# A nanobody against a ThuA-like domain: design review

This site on an actinomycete ThuA-like domain-containing protein sets small hydrophobic side chains and prolines beside exposed backbone and acidic groups. A binder must cover the nonpolar surface while replacing the hydrogen bonds that polar atoms lose when water is displaced. All structures and binding outcomes here are computed predictions, not measurements.

Target: MTHTHPQTQSAVSSTSAPAPRLPRTALLHTASGYQLSALADPALTPHQIETVYLPDLEPGGLDAFDIVIVADREHPGLLARRAADIWAVAERGGVLVIFGENAAHEWVPGITWEARPTNFWWWRTGEDHGMRIRNLDDQVWPYFTKRAMIWHHHGIFQPPVGAIPLVTVEENGVEVGATTYIDRVSTPGEIFMTTMDPVFHHGAGFMPGATQLLCQTLRWAEDRAIARIASGQLAP

Starting nanobody: QVQLVESGGALVQPGGSLRLSCAASGFTSPPILARWYRQAPGKEREWVAGMSLLNGEPSYEDSVKGRFTISRDDARNTVYLQMNSLKPEDTAVYYCNVQSLHSYWGQGTQVTVSS

Co-folded model of the target and the binder:
Amino acid sequence: MTHTHPQTQSAVSSTSAPAPRLPRTALLHTASGYQLSALADPALTPHQIETVYLPDLEPGGLDAFDIVIVADREHPGLLARRAADIWAVAERGGVLVIFGENAAHEWVPGITWEARPTNFWWWRTGEDHGMRIRNLDDQVWPYFTKRAMIWHHHGIFQPPVGAIPLVTVEENGVEVGATTYIDRVSTPGEIFMTTMDPVFHHGAGFMPGATQLLCQTLRWAEDRAIARIASGQLAP
Amino acid sequence: QVQLVESGGALVQPGGSLRLSCAASGFTSPPILARWYRQAPGKEREWVAGMSLLNGEPSYEDSVKGRFTISRDDARNTVYLQMNSLKPEDTAVYYCNVQSLHSYWGQGTQVTVSS
Repeated sequence: MTHTHPQTQSAVSSTSAPAPRLPRTALLHTASGYQLSALADPALTPHQIETVYLPDLEPGGLDAFDIVIVADREHPGLLARRAADIWAVAERGGVLVIFGENAAHEWVPGITWEARPTNFWWWRTGEDHGMRIRNLDDQVWPYFTKRAMIWHHHGIFQPPVGAIPLVTVEENGVEVGATTYIDRVSTPGEIFMTTMDPVFHHGAGFMPGATQLLCQTLRWAEDRAIARIASGQLAP
Repeated sequence: QVQLVESGGALVQPGGSLRLSCAASGFTSPPILARWYRQAPGKEREWVAGMSLLNGEPSYEDSVKGRFTISRDDARNTVYLQMNSLKPEDTAVYYCNVQSLHSYWGQGTQVTVSS
């Protein structure tokens, strides 16, 4: 308390506001070799990630977390069994991240998913992959690079009405869906949904786009949760 | 019942050294990542150092690079933080965090650097 201030401003004390609490982050995983390899990477140590082994998750076991990240390539039946707990983080104003290859359309309300042939070779052939960056004025974009958001995908979502597509797919001049979107309308919280599987590709070996997506998502989610705690959108 | 027990916190003079220990017991799956955090009075908890327990690769917060070293002894299931050239701003409760299938926290150990 080194600040000098005028006495005339208000009846409110000039004491500093308490620092907002730090958000807690759960990363749900099924202990595949690639998931464990990715989670053990020291590049992740600055992020306050708490691992939660999905088969051990009990009802209410996510209640203390402000951020829930569903790692890619989980077992859909295990996700469905705990879908209410996973969704509840967003219902209480938190941040929910769902990575791809999770059959999310089977356990997330209000979306559909359609398989598409995966184009692994567009960067080599020079063909139009059809992916389009959208809504560049959204607050999410300072956290993400094009390299993180544009690589291969296995399908597309039809996002919930009012969700904000970040990457859409165009086929023959027609937008057919999204690979990545932000949903701020289905719950009081924020839901980052993508068809991409960065935990798998980060853990399987060096792939700069996948590594960028994983790390950039963590930084974005942490900052969003901090802001939501500070604004009262998450309990103090 | 996983337990993490930190020890080694003490009162030391500026420029001094301490070694903190985090003794782990009760793990049914191998730990994969260890971290040290610290929390000074009235401040947010902050990350200090971490280590992959799969390959031994460490990482450090900028203000402690060159002064602190994280290490491990697998035979004792213990992670260490060697703290050299201690400064008054290093005064905090130091917490161990260990990731396995789940993440676990120790109770903390007090480090006080005071002239």

Numbering is sequential along each chain and follows no antibody scheme. Each trial makes swaps in the incumbent, the best nanobody so far.

## The CDR3 tip and the helical face

Trial 1 pairs Gly50Arg with Leu101Ile. Gly50 in CDR2 grazes target Thr45, while Leu101 in CDR3 lies against target Tyr53 and hydrogen-bonds through its backbone to that residue and His29. The pair is predicted to weaken binding greatly. No reliable pose emerges, perhaps because arginine lacks room or isoleucine's branching disturbs the backbone pairing.

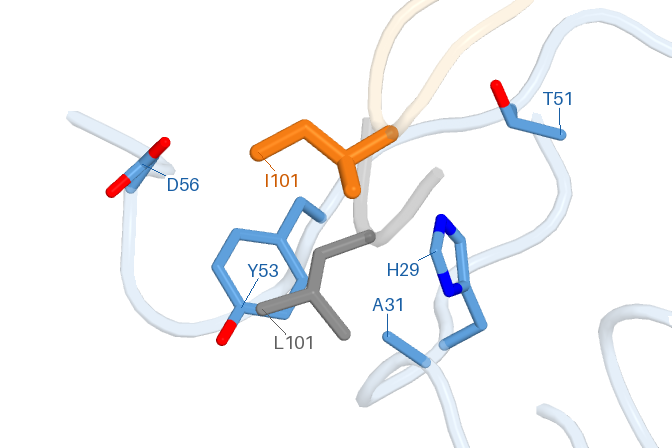
Leu101Ile near target His29 and Tyr53, with the old side chain gray, the new one orange and target residues blue. In every panel, a dashed line is a polar contact in that particular model; only those that persist from model to model count as bonds in the text.

Trial 2 makes Ser29Phe and Pro58Thr. Ser29 in CDR1 has no lasting contact, and Pro58 only brushes target Pro42. These swaps are predicted to strengthen binding, and both are kept. Phe29 reaches target Leu36 while Thr58 makes no stable contact, suggesting a benefit from hydrophobic burial, though neither swap is tested alone.

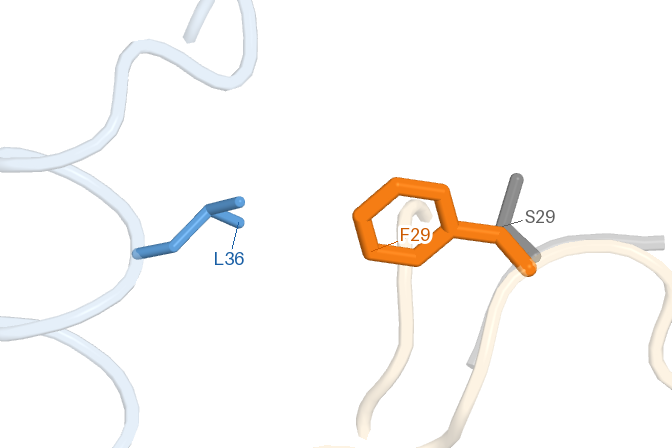
Ser29Phe beside target Leu36.

Trial 3 combines Leu33Arg and His102Leu. Leu33 rests on target Ala40 and Thr45; His102 touches target Val52 and Tyr53 and hydrogen-bonds to Asp56 and, by its backbone, Thr51. Predicted binding weakens sharply, leaving no dependable pose. Leucine cannot keep the aspartate bond, and arginine may crowd the helical face.

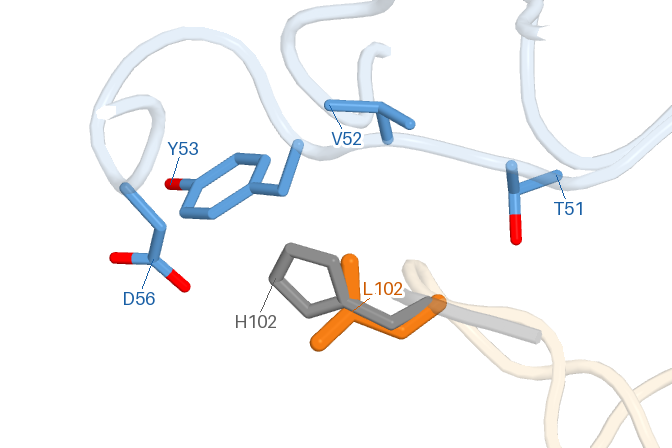
His102Leu, laid onto the earlier design's pose, with target Val52, Tyr53 and Asp56.

Trial 4 makes Leu33Gln, Arg35Tyr and Leu101Met. Leu33 still covers target Ala40 and Thr45, and Leu101 target Tyr53. Arg35 touches target Thr45 and bonds to the backbone of His47 and Ile49. The set is predicted to strengthen binding greatly and becomes the incumbent.

Gln33 now hydrogen-bonds to target Thr45 and the backbone of Leu39, Ala40 and Asp41. Tyr35 lies against target Gln48 and keeps the Ile49 bond, while Met101 adds contact with target Ala31. Glutamine's amide plausibly satisfies polar atoms that leucine can only cover, but the three swaps share the credit.

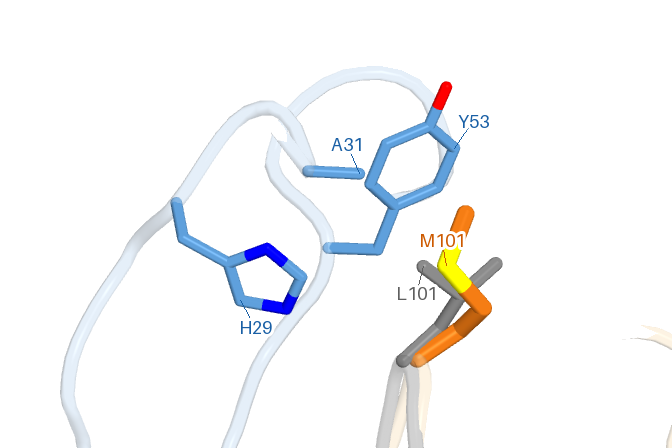
Leu101Met with target His29, Ala31 and Tyr53.

In trial 5, Phe29Ile and Asn55Ser replace residues touching target Leu36 and Pro42, respectively. Binding is predicted to strengthen, and both swaps carry forward. The smaller side chains keep the same partners, so the contacts do not explain the gain.

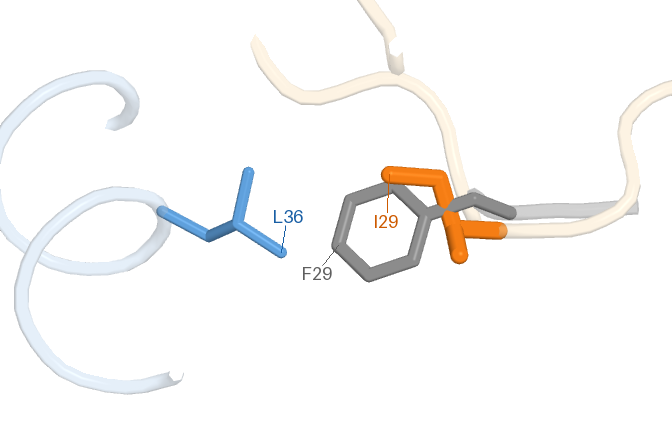
Phe29Ile beside target Leu36.

## The target strand and the loop leading into it

Trial 6 introduces Gln99Tyr and His102Tyr. Gln99 touches target Glu50 and hydrogen-bonds to Thr51, while His102 engages target Thr51, Tyr53 and Asp56. The result is much weaker predicted binding. The nanobody cannot be placed with confidence, possibly because the larger rings disrupt closely spaced polar contacts.

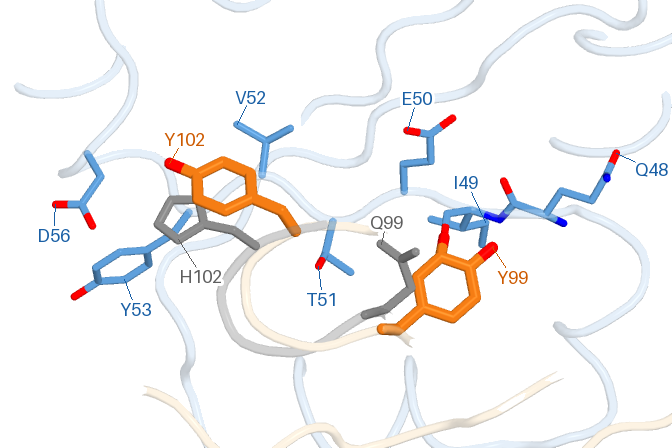
Gln99Tyr and His102Tyr with target Glu50, Thr51, Tyr53 and Asp56.

Trial 7 makes Gln33Gly, Tyr35Arg and His102Asn. Gln33 holds the target backbone around Ala40, Tyr35 meets target Thr45, Gln48 and Ile49, and His102 meets target Tyr53 and Asp56. Together the swaps are predicted to weaken binding greatly. The pose shifts, and Gly33 and Ile29 lose touch with the target. Arg35 and Asn102 both form hydrogen bonds, but these apparently cannot replace what is lost.

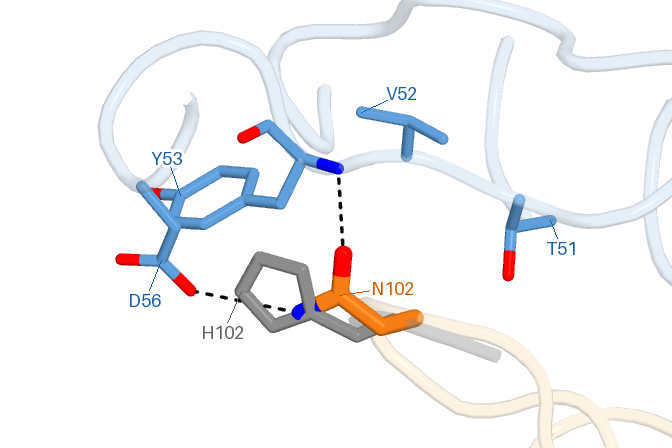
His102Asn with target Thr51, Tyr53 and Asp56.

Trial 8 restores starting residues through Tyr35Arg, Ser55Asn and Met101Leu. Tyr35 spans target Thr45, Gln48 and Ile49, Ser55 touches target Pro42, and Met101 covers target Ala31 and Tyr53. Predicted binding weakens, so the incumbent stays. Arg35 bonds to the target backbone at Leu44, Thr45 and His47, but Leu101 misses target Ala31 and Asn55 scarcely reaches target Pro42. The lost packing may outweigh arginine's bonds.

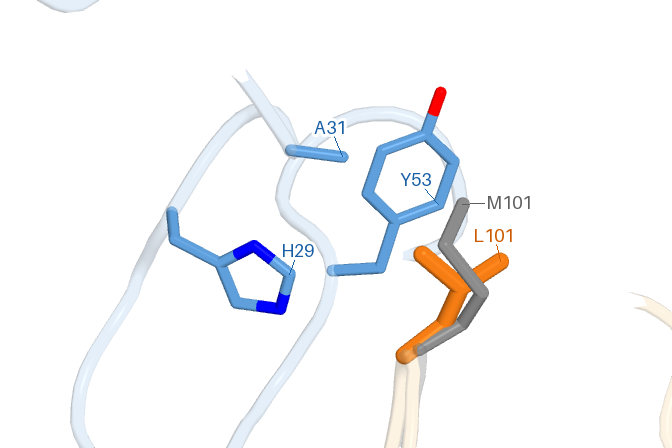
Met101Leu with target His29, Ala31 and Tyr53.

Trial 9 pairs Ser59Phe with Gln99His. Ser59 sits against target Pro46, and Gln99 bonds to both the backbone and side chain of target Thr51. Binding is predicted to weaken steeply. Phe59 spreads over target Pro42, Thr45 and Pro46, while His99 bonds to the backbone of target Ile49, which Tyr35 releases. Broader nonpolar contact seemingly fails to offset the rearranged hydrogen bonds.

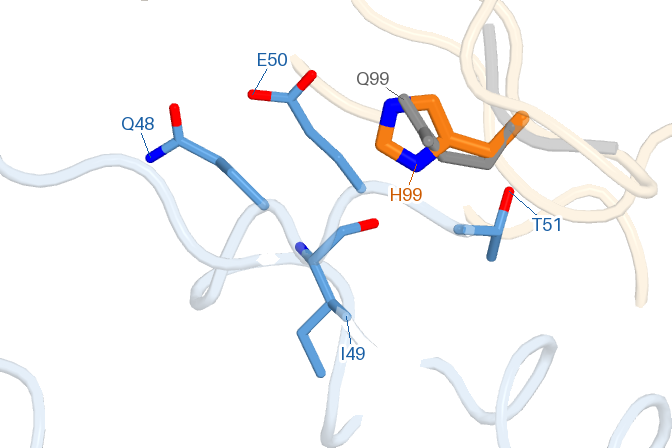
Gln99His with target Ile49, Glu50 and Thr51.

## CDR3 beside target Glu50 and Thr51

Trial 10 makes Ser100Gln and Ser103Thr. Both serines bond through their backbones to target Thr51, and Ser103 also hydrogen-bonds to target Glu50. The swaps are predicted to weaken binding greatly, with no trustworthy pose. Threonine keeps a hydroxyl, so its branching or glutamine's length may be what upsets the loop.

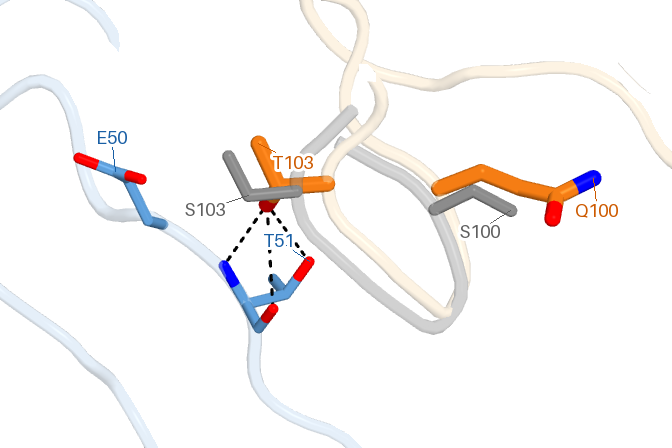
Ser100Gln and Ser103Thr with target Glu50 and Thr51.

Trial 11 combines Met51Asn, Met101Arg and Ser103Leu. The binder's Met51 skims target Thr45, Met101 covers target Ala31 and Tyr53, and Ser103 engages target Glu50 and Thr51. Modelled binding is far weaker, and the pose is uncertain. Losing the hydroxyl, placing charge on a largely nonpolar patch or unsettling CDR2 could each contribute.

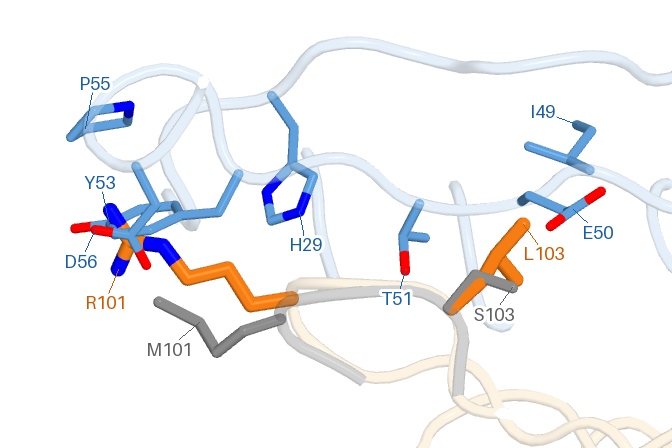
Met101Arg and Ser103Leu, laid onto the earlier design's pose, with target His29, Glu50, Thr51 and Tyr53.

In trial 12, Ser59Thr and Ser103Trp replace serines touching target Pro46 and Glu50, respectively. This is predicted to weaken binding severely. No convincing complex results; tryptophan may be too large where the backbones meet, although Thr59 cannot be excluded as a cause.

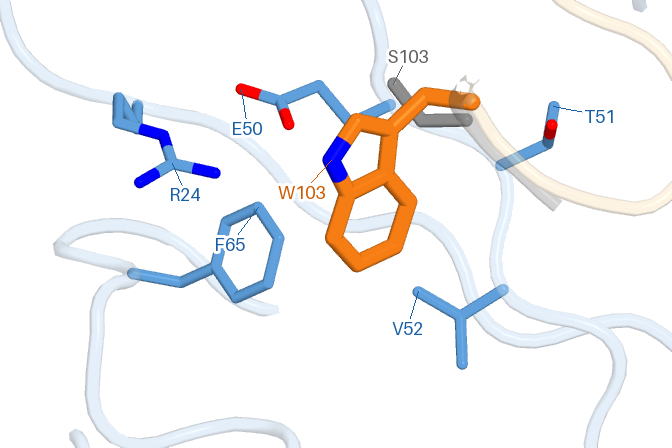
Ser103Trp with target Arg24, Glu50, Thr51 and Phe65.

## Contacts on the helical face and along the strand

Trial 13 makes Ile32Trp, Ser52Asn and Ser55Pro. Ile32 covers target Leu39 and Ala40, Ser52 bonds to that alanine's backbone, and both serines touch target Pro42. Predicted binding weakens greatly. Without a reliable pose, crowding by tryptophan or asparagine and backbone restriction by proline all remain possible explanations.

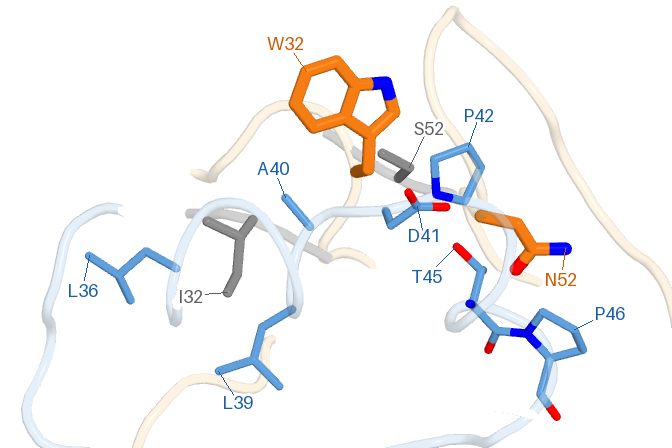
Ile32Trp and Ser52Asn, laid onto the earlier design's pose, with target Leu39, Ala40 and Pro42.

Trial 14 introduces Asn97Ile, Ser100Asn and Ser103Arg. Asn97 lightly contacts target Glu50, Ser103 hydrogen-bonds to it, and both serine backbones bond to target Thr51. Binding is predicted to weaken sharply, and no pose is well defined. Arginine could in principle pair with the glutamate, but fit may matter more than charge in this loop.

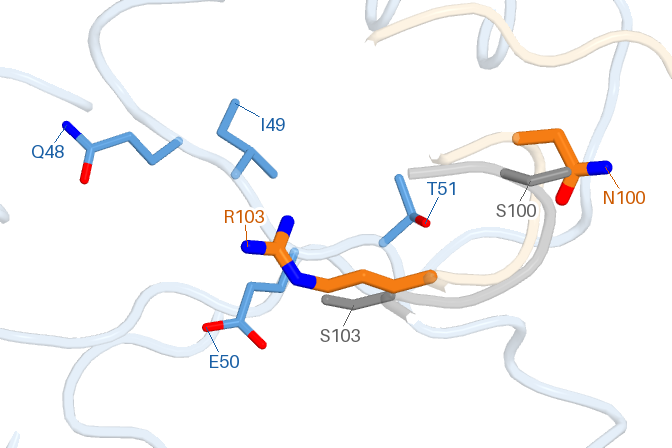
Ser100Asn and Ser103Arg with target Glu50 and Thr51.

Trial 15 makes Gln33Gly and His102Asn, replacing the partners of the target backbone around Ala40 and of target Tyr53 and Asp56. The pair is predicted to weaken binding greatly. Gly33 makes no lasting contact, Tyr35 loses its bond to target Ile49, and Asn102 keeps the bond to target Asp56 but loses histidine's packing. These swaps thus suffice for a large loss without trial 7's Tyr35Arg, though their separate effects are unknown.

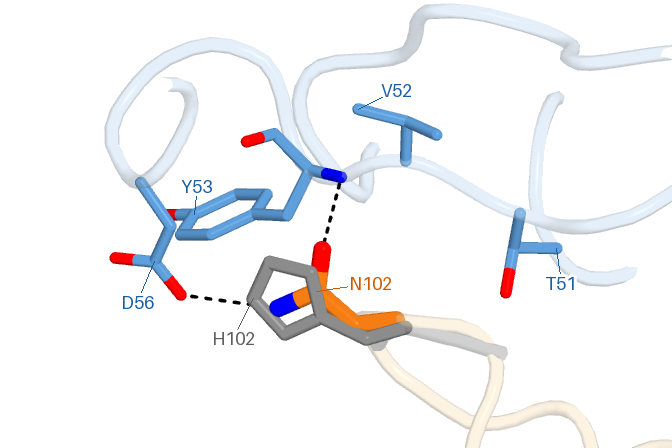
His102Asn with target Val52, Tyr53 and Asp56.

## The whole interface

The best design comes from trial 5 and is predicted to bind much more strongly than the start. It carries Ser29Ile, Leu33Gln, Arg35Tyr, Asn55Ser, Pro58Thr and Leu101Met.

Final nanobody: QVQLVESGGALVQPGGSLRLSCAASGFTIPPIQAYWYRQAPGKEREWVAGMSLLSGETSYEDSVKGRFTISRDDARNTVYLQMNSLKPEDTAVYYCNVQSMHSYWGQGTQVTVSS

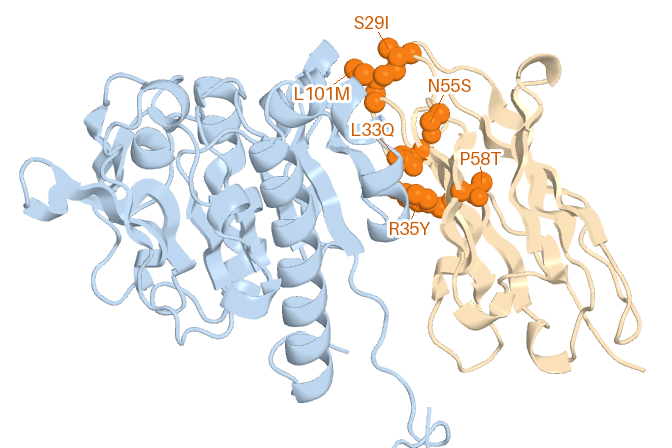
The final complex, with the target pale blue, the binder pale orange and side chains that differ from the start as orange spheres.

On the helical face, the predictions favor hydrophobic binder residues at 29 and 32 against target Leu36, Leu39 and Ala40, with glutamine at 33 to satisfy exposed backbone. They favor tyrosine at 35 beside target Gln48, and small serines at 52, 55 and 59 around target Pro42 and Pro46.

Along the strand, they favor a CDR3 that keeps its backbone bonds to target Thr51 and Tyr53. Gln99 supplies an amide for target Thr51, Met101 a flexible nonpolar chain for target Ala31 and Tyr53, and His102 a polar ring for target Tyr53 and Asp56. Serine is preferred at binder positions 100 and 103.

Because swaps always come in groups, these preferences are inferences. The predictions argue against combinations that remove the side chain at binder position 33, replace Gln99 or His102, or add bulk at 32, 50, 100 or 103.